Researcher: The target is a four helix bundle protein from Polyangium fumosum.

Target sequence: MPACSGGARPSRPRRPRASRSGRLRAVRGFASQPCTTLRARAWDRGPRSGKEVAMALKIYSVTIEMLRRLRPVIEKIGGKDANLADQLRRAATSVPLNLHEGAYSQGRNERARWHTAMGSAAEVRACLDVAEALGYVEAVDHGLRDSLDHIIATLYRLTQR

Starting minibinder: DDDDDARLFFRMFRFLFREYSRRLFRILRRIDGGGSDETIRIAFRLLARFFRSFGRRSSYALE

Predicted complex (target, then binder):
């Protein structure tokens, strides 16, 4: 079977033109690591501050705990709508995987992975909201929702430095 | 610098609202197929909820 169904790709940008002024702003975002100096030093020298590294490690563990808390919710949704449960499970597992994969990347690849993680987190929220609205599950725990929002905000902050 | 924080917050909101909306409508279209009035009402209710909840939490989470 051809993979036609996987075609809902996010845009294939020909060139990231529109971000030039925004990129100047992002580069100015307290660039404690001037790109020129960094590139002259070494590879694997992502110049993230110690606070940013700690934040990324902490948020990774939050994503793993989110998966644990989602498991019974996914099972309950699956009893009503297997497709939605499957979508939720895939989106939820994509969050820590893309966060982890980004850790082995630099620059654009790191941000692309973390942007994917953020999009997957938004999909988790959408799946949960729909499941609640259709009555597949009762209101999802506020702590779980707070963790999801925390993950999203943290990843966005890290990708916009 | 409050302006820089506000700009960051606004861009984050725009990105996440767009991502959430795209996925929400894709999910609902798959479930309903035709976009009944009830499904549309659910979509707008959830979008409004997202807007209210994101404004509060994202402002808090930024500092």
């Amino acid at each position: 079977m051809p993979a036609c169904s996987g075609g809902a790709r996010p845009s294939r940008p020909r060139r990231p033109r529109a971000s030039r002024s925004g990129r100047l702003r992002a580069v100015r975002g307290f660039a404690s690591q001037p790109c020129t100096t960094l590139r002259a030093r070494a590879w694997d020298r992502g110049p993230r501050s110690g606070k940013e590294v700690a934040m990324a490690l902490k948020i990774y563990s939050v994503t793993i705990e989110m998966l644990r808390r989602l498991r019974p919710v996914i099972e309950k949704i699956g009893g009503k709508d297997a497709n939605l449960a499957d979508q939720l499970r895939r989106a939820a597992t994509s969050v820590p995987l893309n966060l982890h994969e980004g850790a082995y990347s630099q620059g654009r690849n790191e941000r692309a992975r973390w942007h994917t993680a953020m999009g997957s987190a938004a999909e988790v929220r959408a799946c949960l909201d729909v499941a609640e609205a259709l009555g597949y599950v009762e209101a999802v725990d506020h702590g779980l929702r707070d963790s999801l929002d925390h993950i999203i905000a943290t990843l966005y902050r890290l990708t916009q430095r | 610098d409050d302006d820089d924080d506000a700009r960051l917050f606004f861009r984050m909101f725009r990105f996440l609202f767009r991502e959430y909306s795209r996925r929400l409508f894709r999910i609902l279209r798959r479930i309903d197929g035709g976009g009944s009035d009830e499904t549309i009402r659910i979509a707008f209710r959830l979008l409004a909820r997202f807007f209210r909840s994101f404004g509060r939490r994202s402002s808090y989470a930024l500092e």

Modeller: All structures and binding outcomes here are computed, not measured.

Researcher: The first round is L46→Y/E63→W. Binder L46 packs against target D129 and V130, while E63 grazes target R157. True or false: this weakens binding.

Modeller: True, it is predicted to weaken, so the starting design remains the incumbent. Y46 trades target V130 for A133, and W63 reaches target H150. Binder S53 and R57 lose contacts, suggesting that the larger rings unsettle the second helix.

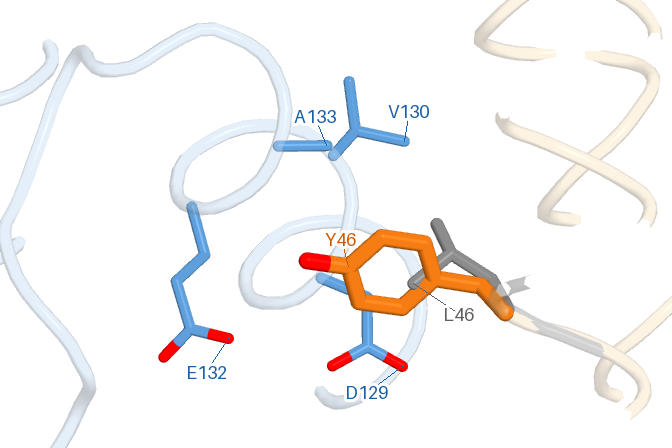
L46→Y beside target D129, V130, E132 and A133, with the old side chain gray, the new one orange and target residues blue. In every panel, a dashed line is a polar contact in that particular model; a bond that most other predictions lack is treated as absent in the text.

Researcher: How would binding shift with M12→Q/F50→I? M12 rests on target Y156, and F50 on target R125.

Modeller: It would likely weaken. Both contacts persist, and Q12 adds a backbone hydrogen bond to Y156, but binder R30 loses its bond to target Q87. Polar glutamine and smaller isoleucine may cover these partners less well.

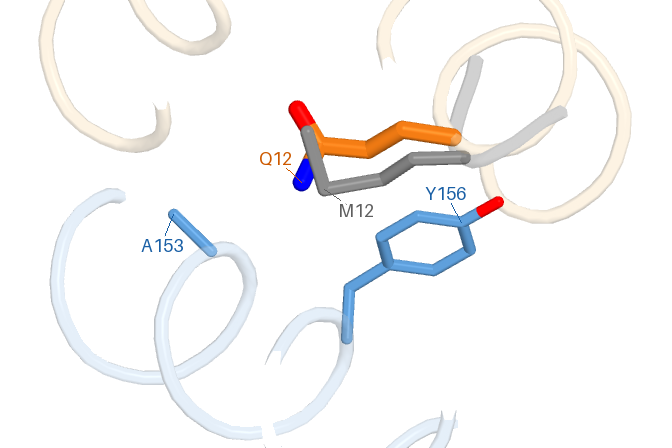
M12→Q beside target A153 and Y156.

Researcher: Does L8→D/I27→N make a weaker binder? L8 touches target Q160, and I27 nestles among target L84, Q87, A126, C127 and V130.

Modeller: Yes, far weaker in the prediction. D8 only brushes Q160. N27 hydrogen-bonds to Q87 but leaves A126 and C127, probably a poor trade in a largely nonpolar pocket.

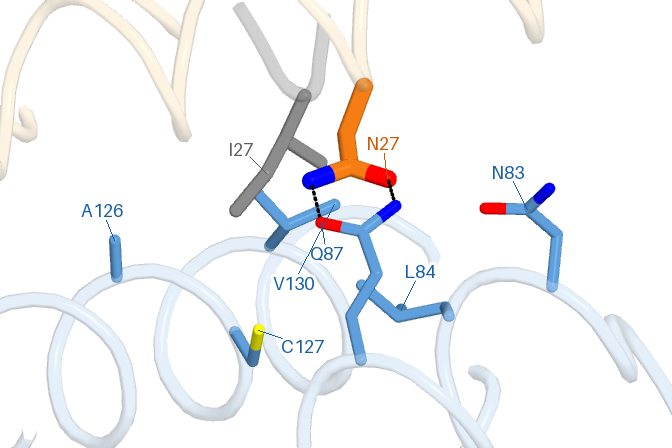
I27→N among target L84, Q87, A126, C127 and V130.

Researcher: Is L28→Q/E63→Q predicted to improve on the incumbent? L28 lies against target V130, and E63 skims target R157.

Modeller: No, it is a step backward. Neither glutamine holds a steady target contact. Losing leucine's nonpolar cover over V130 is the likelier cause.

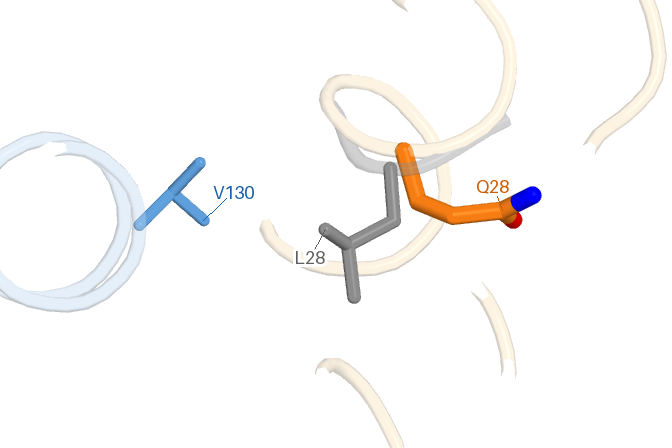
L28→Q near target V130.

Researcher: What would you anticipate from Y20→F/R23→L? Y20 packs on target R125, A126 and D129, hydrogen-bonding to D129. R23 forms a salt bridge with target E123.

Modeller: A large predicted decline. The binder cannot be placed reliably, so new contacts are unknown. The hydroxyl and the positive charge go together, and either or both may anchor the first helix.

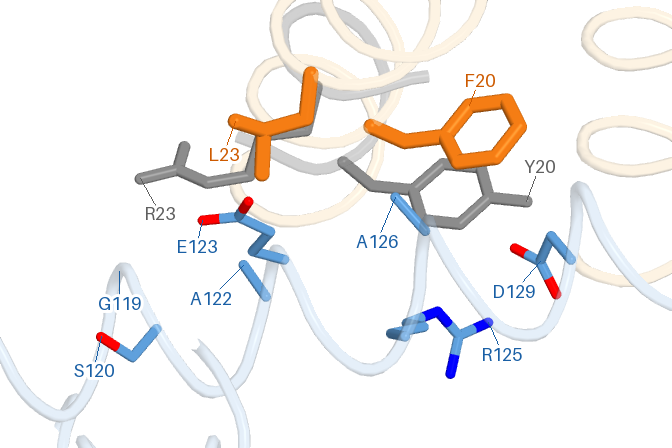
Y20→F/R23→L near target E123, R125, A126 and D129.

Researcher: G55 has no steady target contact, and R57 pairs with target D149. True or false: G55→P/R57→M weakens binding.

Modeller: False, predicted binding strengthens, and this becomes the incumbent. M57 packs against target D149 and I152, while P55 stays off the target. Binder R56 and Y60 now bond to target D146, and binder R49 to target D129. Methionine may suit I152, or proline may reshape the second helix.

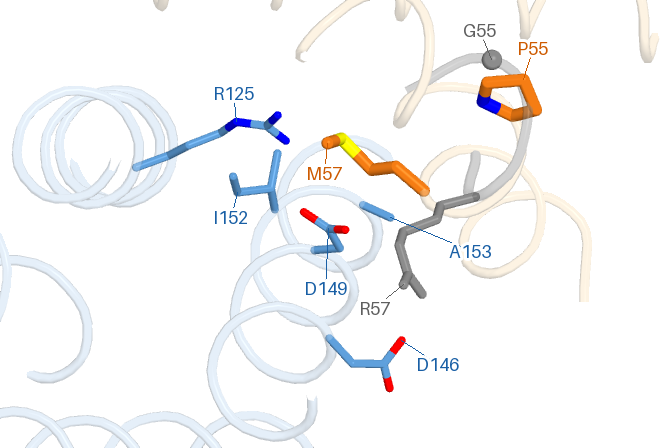
G55→P/R57→M with target D146, D149, I152 and A153.

Researcher: How would binding shift with L8→M/I27→F? L8 now touches target Y156, and I27 occupies its pocket by target V130.

Modeller: It would likely weaken sharply. M8 loses contact, and F27 keeps only target L84 and V130. The ring may be too bulky to settle against target A126 and C127.

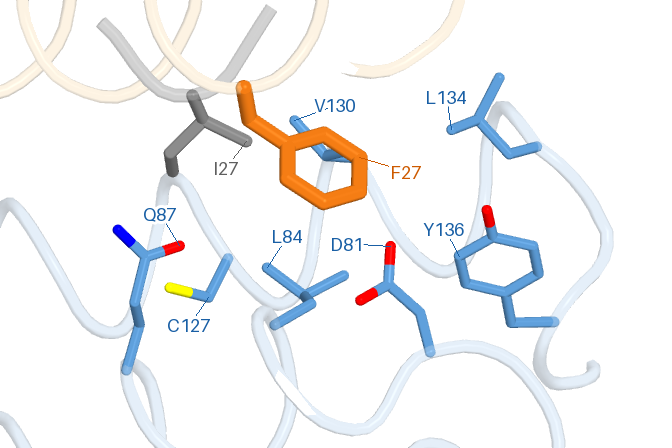
I27→F among target L84, Q87, C127 and V130.

Researcher: Does F15→H/S59→E make a weaker binder? F15 touches target H115, M118 and Y156, while S59 has no steady partner.

Modeller: No, it is predicted to be stronger, and both mutations join the incumbent. H15 keeps M118 and Y156, E59 stays off the target, and binder R23 gains target A122. A smaller ring might let the helix settle, but the contacts offer no clear explanation.

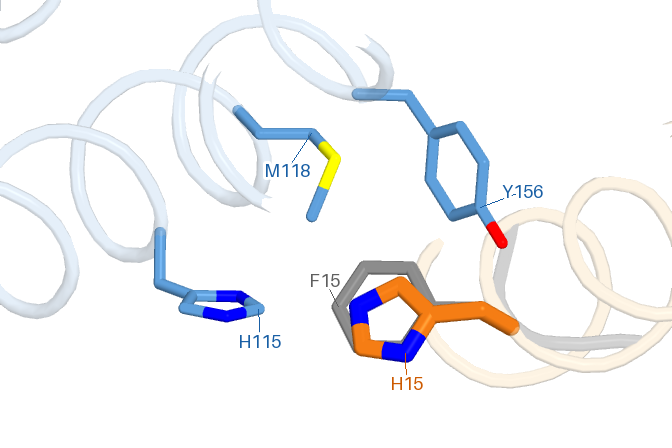
F15→H beside target H115, M118 and Y156.

Researcher: Is R56→P/L62→M a predicted improvement? R56 forms a salt bridge with target D146, and L62 grazes target R157.

Modeller: No, a large step backward. Neither replacement holds the target, and binder H15, R23 and M57 each lose a contact. A second proline directly after binder P55 may distort the helix.

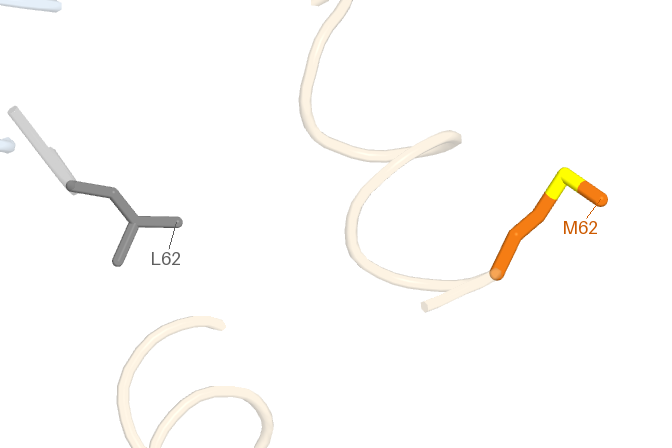
L62→M with the old binder laid onto the new pose and no target residue near enough to draw.

Researcher: What do you anticipate from F13→M/S53→A? F13 makes no steady target contact, and S53 hydrogen-bonds to target R125.

Modeller: Essentially no predicted change, so the incumbent stays. M13 remains off the target, A53 brushes target R125 and D149, and binder M57 gains target A153. The serine's bond seems dispensable.

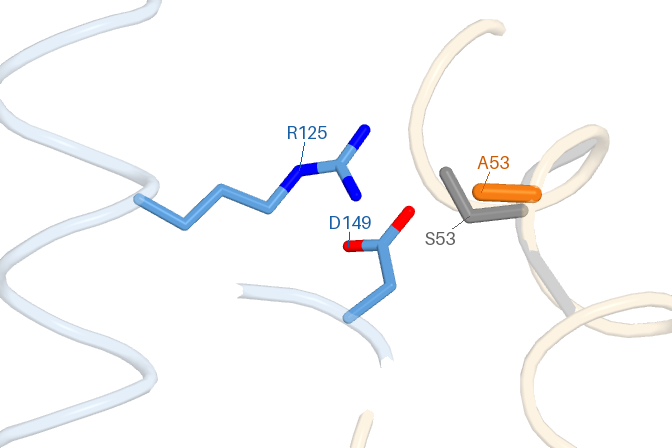
S53→A near target R125 and D149.

Researcher: I27 packs against target Q87, A126, C127 and V130, and R30 hydrogen-bonds to Q87. True or false: I27→K/R30→L weakens binding.

Modeller: True, it is modelled as weaker. K27 keeps much of the packing, bonds to Q87 and pairs with target E123, while L30 loses contact. The new bonds may not repay putting a charge in this pocket and removing the arginine.

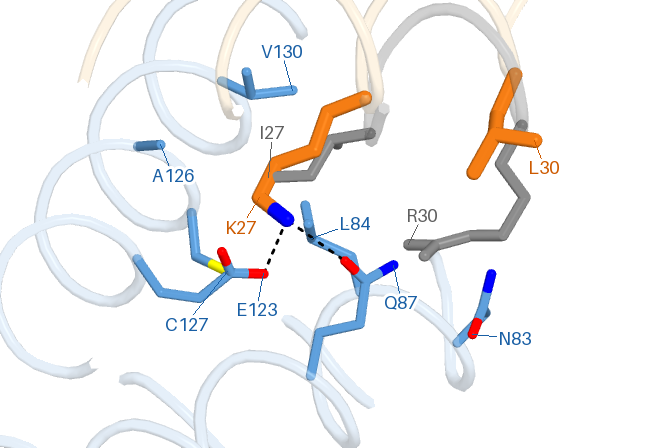
I27→K/R30→L near target Q87, E123, A126, C127 and V130.

Researcher: How would binding shift with H15→F/D32→F? H15 touches target M118 and Y156, and D32 sits in a loop with no steady target contact.

Modeller: It would likely weaken. F32 reaches target L134, but F15 loses Y156 and binder R23 loses target A122. That fits a preference for histidine, though the loop mutation could also be responsible.

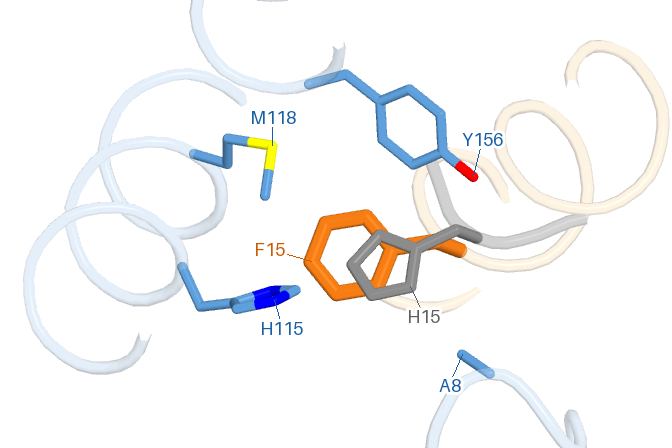
H15→F beside target H115, M118 and Y156.

Researcher: Does I27→Y/I31→N make a weaker binder? I27 sits in its pocket, and I31 rests on target L134.

Modeller: Yes, much weaker by prediction. Y27 hydrogen-bonds to target Q87 and E123 but loses target A126. N31 still meets L134, now setting an amide against a greasy side chain. Both probably spoil the nonpolar fit.

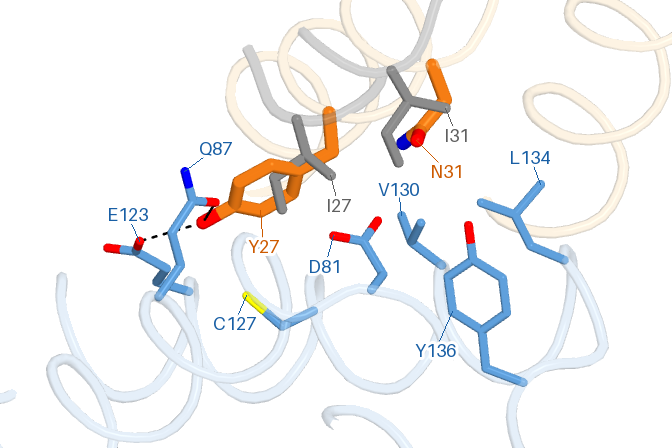
I27→Y/I31→N near target Q87, E123, C127, V130 and L134.

Researcher: Is R11→H/M57→L predicted to beat the incumbent? R11 skims target Y156, and M57 packs against target D149 and I152.

Modeller: No, it is roughly equal and is not kept. Both replacements retain those contacts, so leucine appears to supply a similar nonpolar surface to methionine.

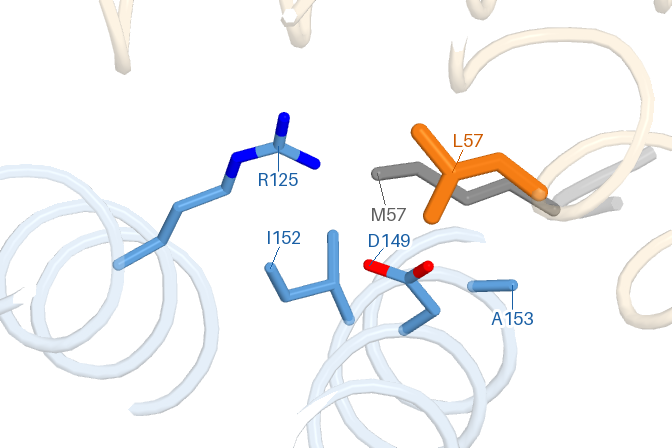
M57→L beside target D149, I152 and A153.

Researcher: What would you anticipate from M12→F/Y60→W? M12 packs on target Y156, with a backbone hydrogen bond. Y60 lies against target D146, D149 and H150, hydrogen-bonding to D146.

Modeller: A predicted decline. Both rings add target A153, and W60 swaps the D146 bond for a backbone bond to target R157. The added contacts do not explain the drop, though crowding is possible.

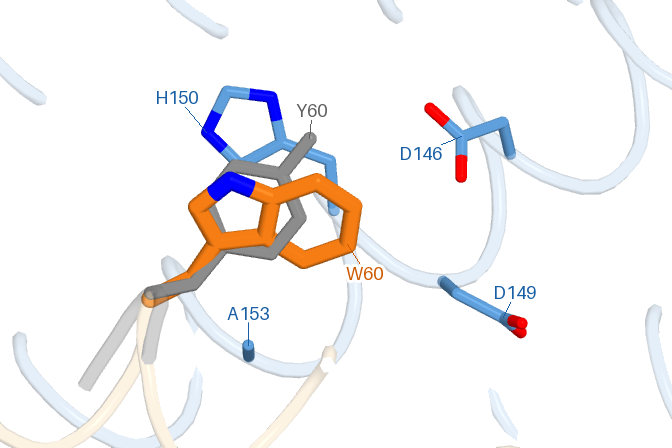
Y60→W near target D146, D149, H150 and A153, with the old binder laid onto the new pose.

Researcher: R56 and Y60 both bond to target D146. True or false: R56→K/Y60→F weakens binding.

Modeller: False, predicted binding barely shifts, and the incumbent stands. Both bonds vanish, while F60 still packs against target D149 and H150. The ring's packing probably matters more than bonding to D146.

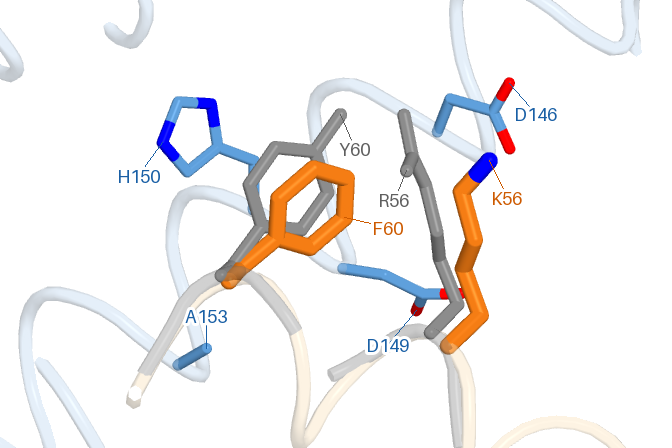
R56→K/Y60→F near target D146, D149, H150 and A153.

Researcher: How would binding shift with E19→F/R56→A? E19 brushes target G119 and A122, and R56 pairs with target D146.

Modeller: It would probably not shift, so neither is kept. A56 has no partner. F19 packs against target H115, M118 and G119, but binder H15 loses M118 and binder R23 loses A122, so gains and losses may cancel.

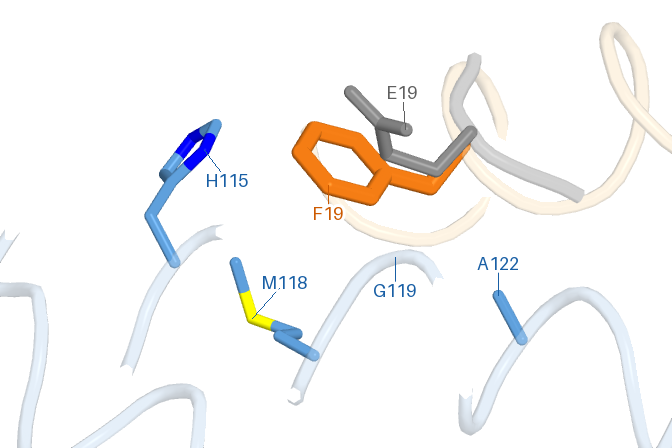
E19→F beside target H115, M118, G119 and A122.

Researcher: Does L24→Q/R56→Q make a weaker binder? L24 lightly touches target A126 and V130, and R56 has its salt bridge to target D146.

Modeller: Yes, it is predicted to be far weaker. Q24 presses on V130, Q56 only grazes D146, and binder Y20 loses packing against target D129. Since lysine and alanine seem tolerated at binder position 56, the likelier cause is polar Q24 beside the nonpolar patch.

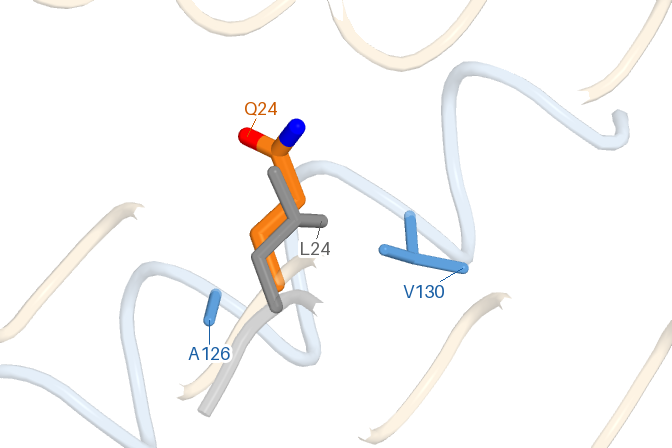
L24→Q near target A126 and V130.

Researcher: Which design is best overall?

Modeller: The one carrying F15→H/G55→P/R57→M/S59→E. It is predicted to bind far better than the start, with a confidently modelled interface.

Final sequence: DDDDDARLFFRMFRHLFREYSRRLFRILRRIDGGGSDETIRIAFRLLARFFRSFPRMSEYALE

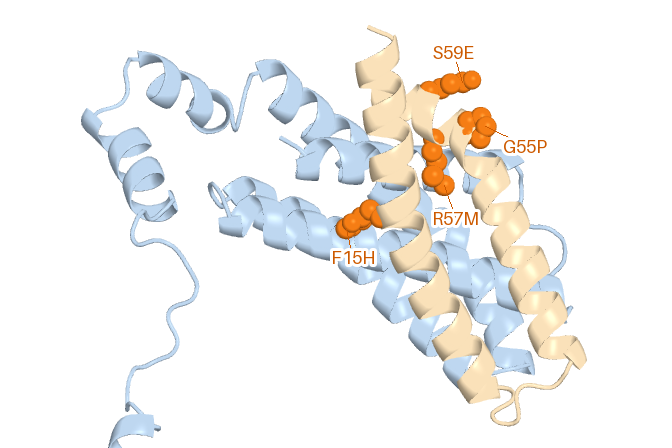
The whole final complex, with the target pale blue, the binder pale orange and side chains that differ from the start as orange spheres.

Researcher: What does this target want from a binder?

Modeller: Mutations come in pairs, so individual preferences are inferences. The predictions favor aliphatic side chains at binder positions 24, 27, 28, 31 and 46, around target A126, C127, V130 and L134, with isoleucine at 27. Alongside, they favor keeping binder Y20 and R23 to bond with target D129 and E123.

Further along, they favor binder M12 and H15 against target Y156, methionine or leucine at binder 57 against target I152, and tyrosine or phenylalanine at binder 60 against target D149 and H150. The bonds from binder S53 and R56 look optional.

They disfavor polar or bulky replacements around target V130, larger rings at binder 12 and 60 together, and consecutive prolines in the second helix. Extra hydrogen bonds do not appear to make up for a poorer nonpolar fit.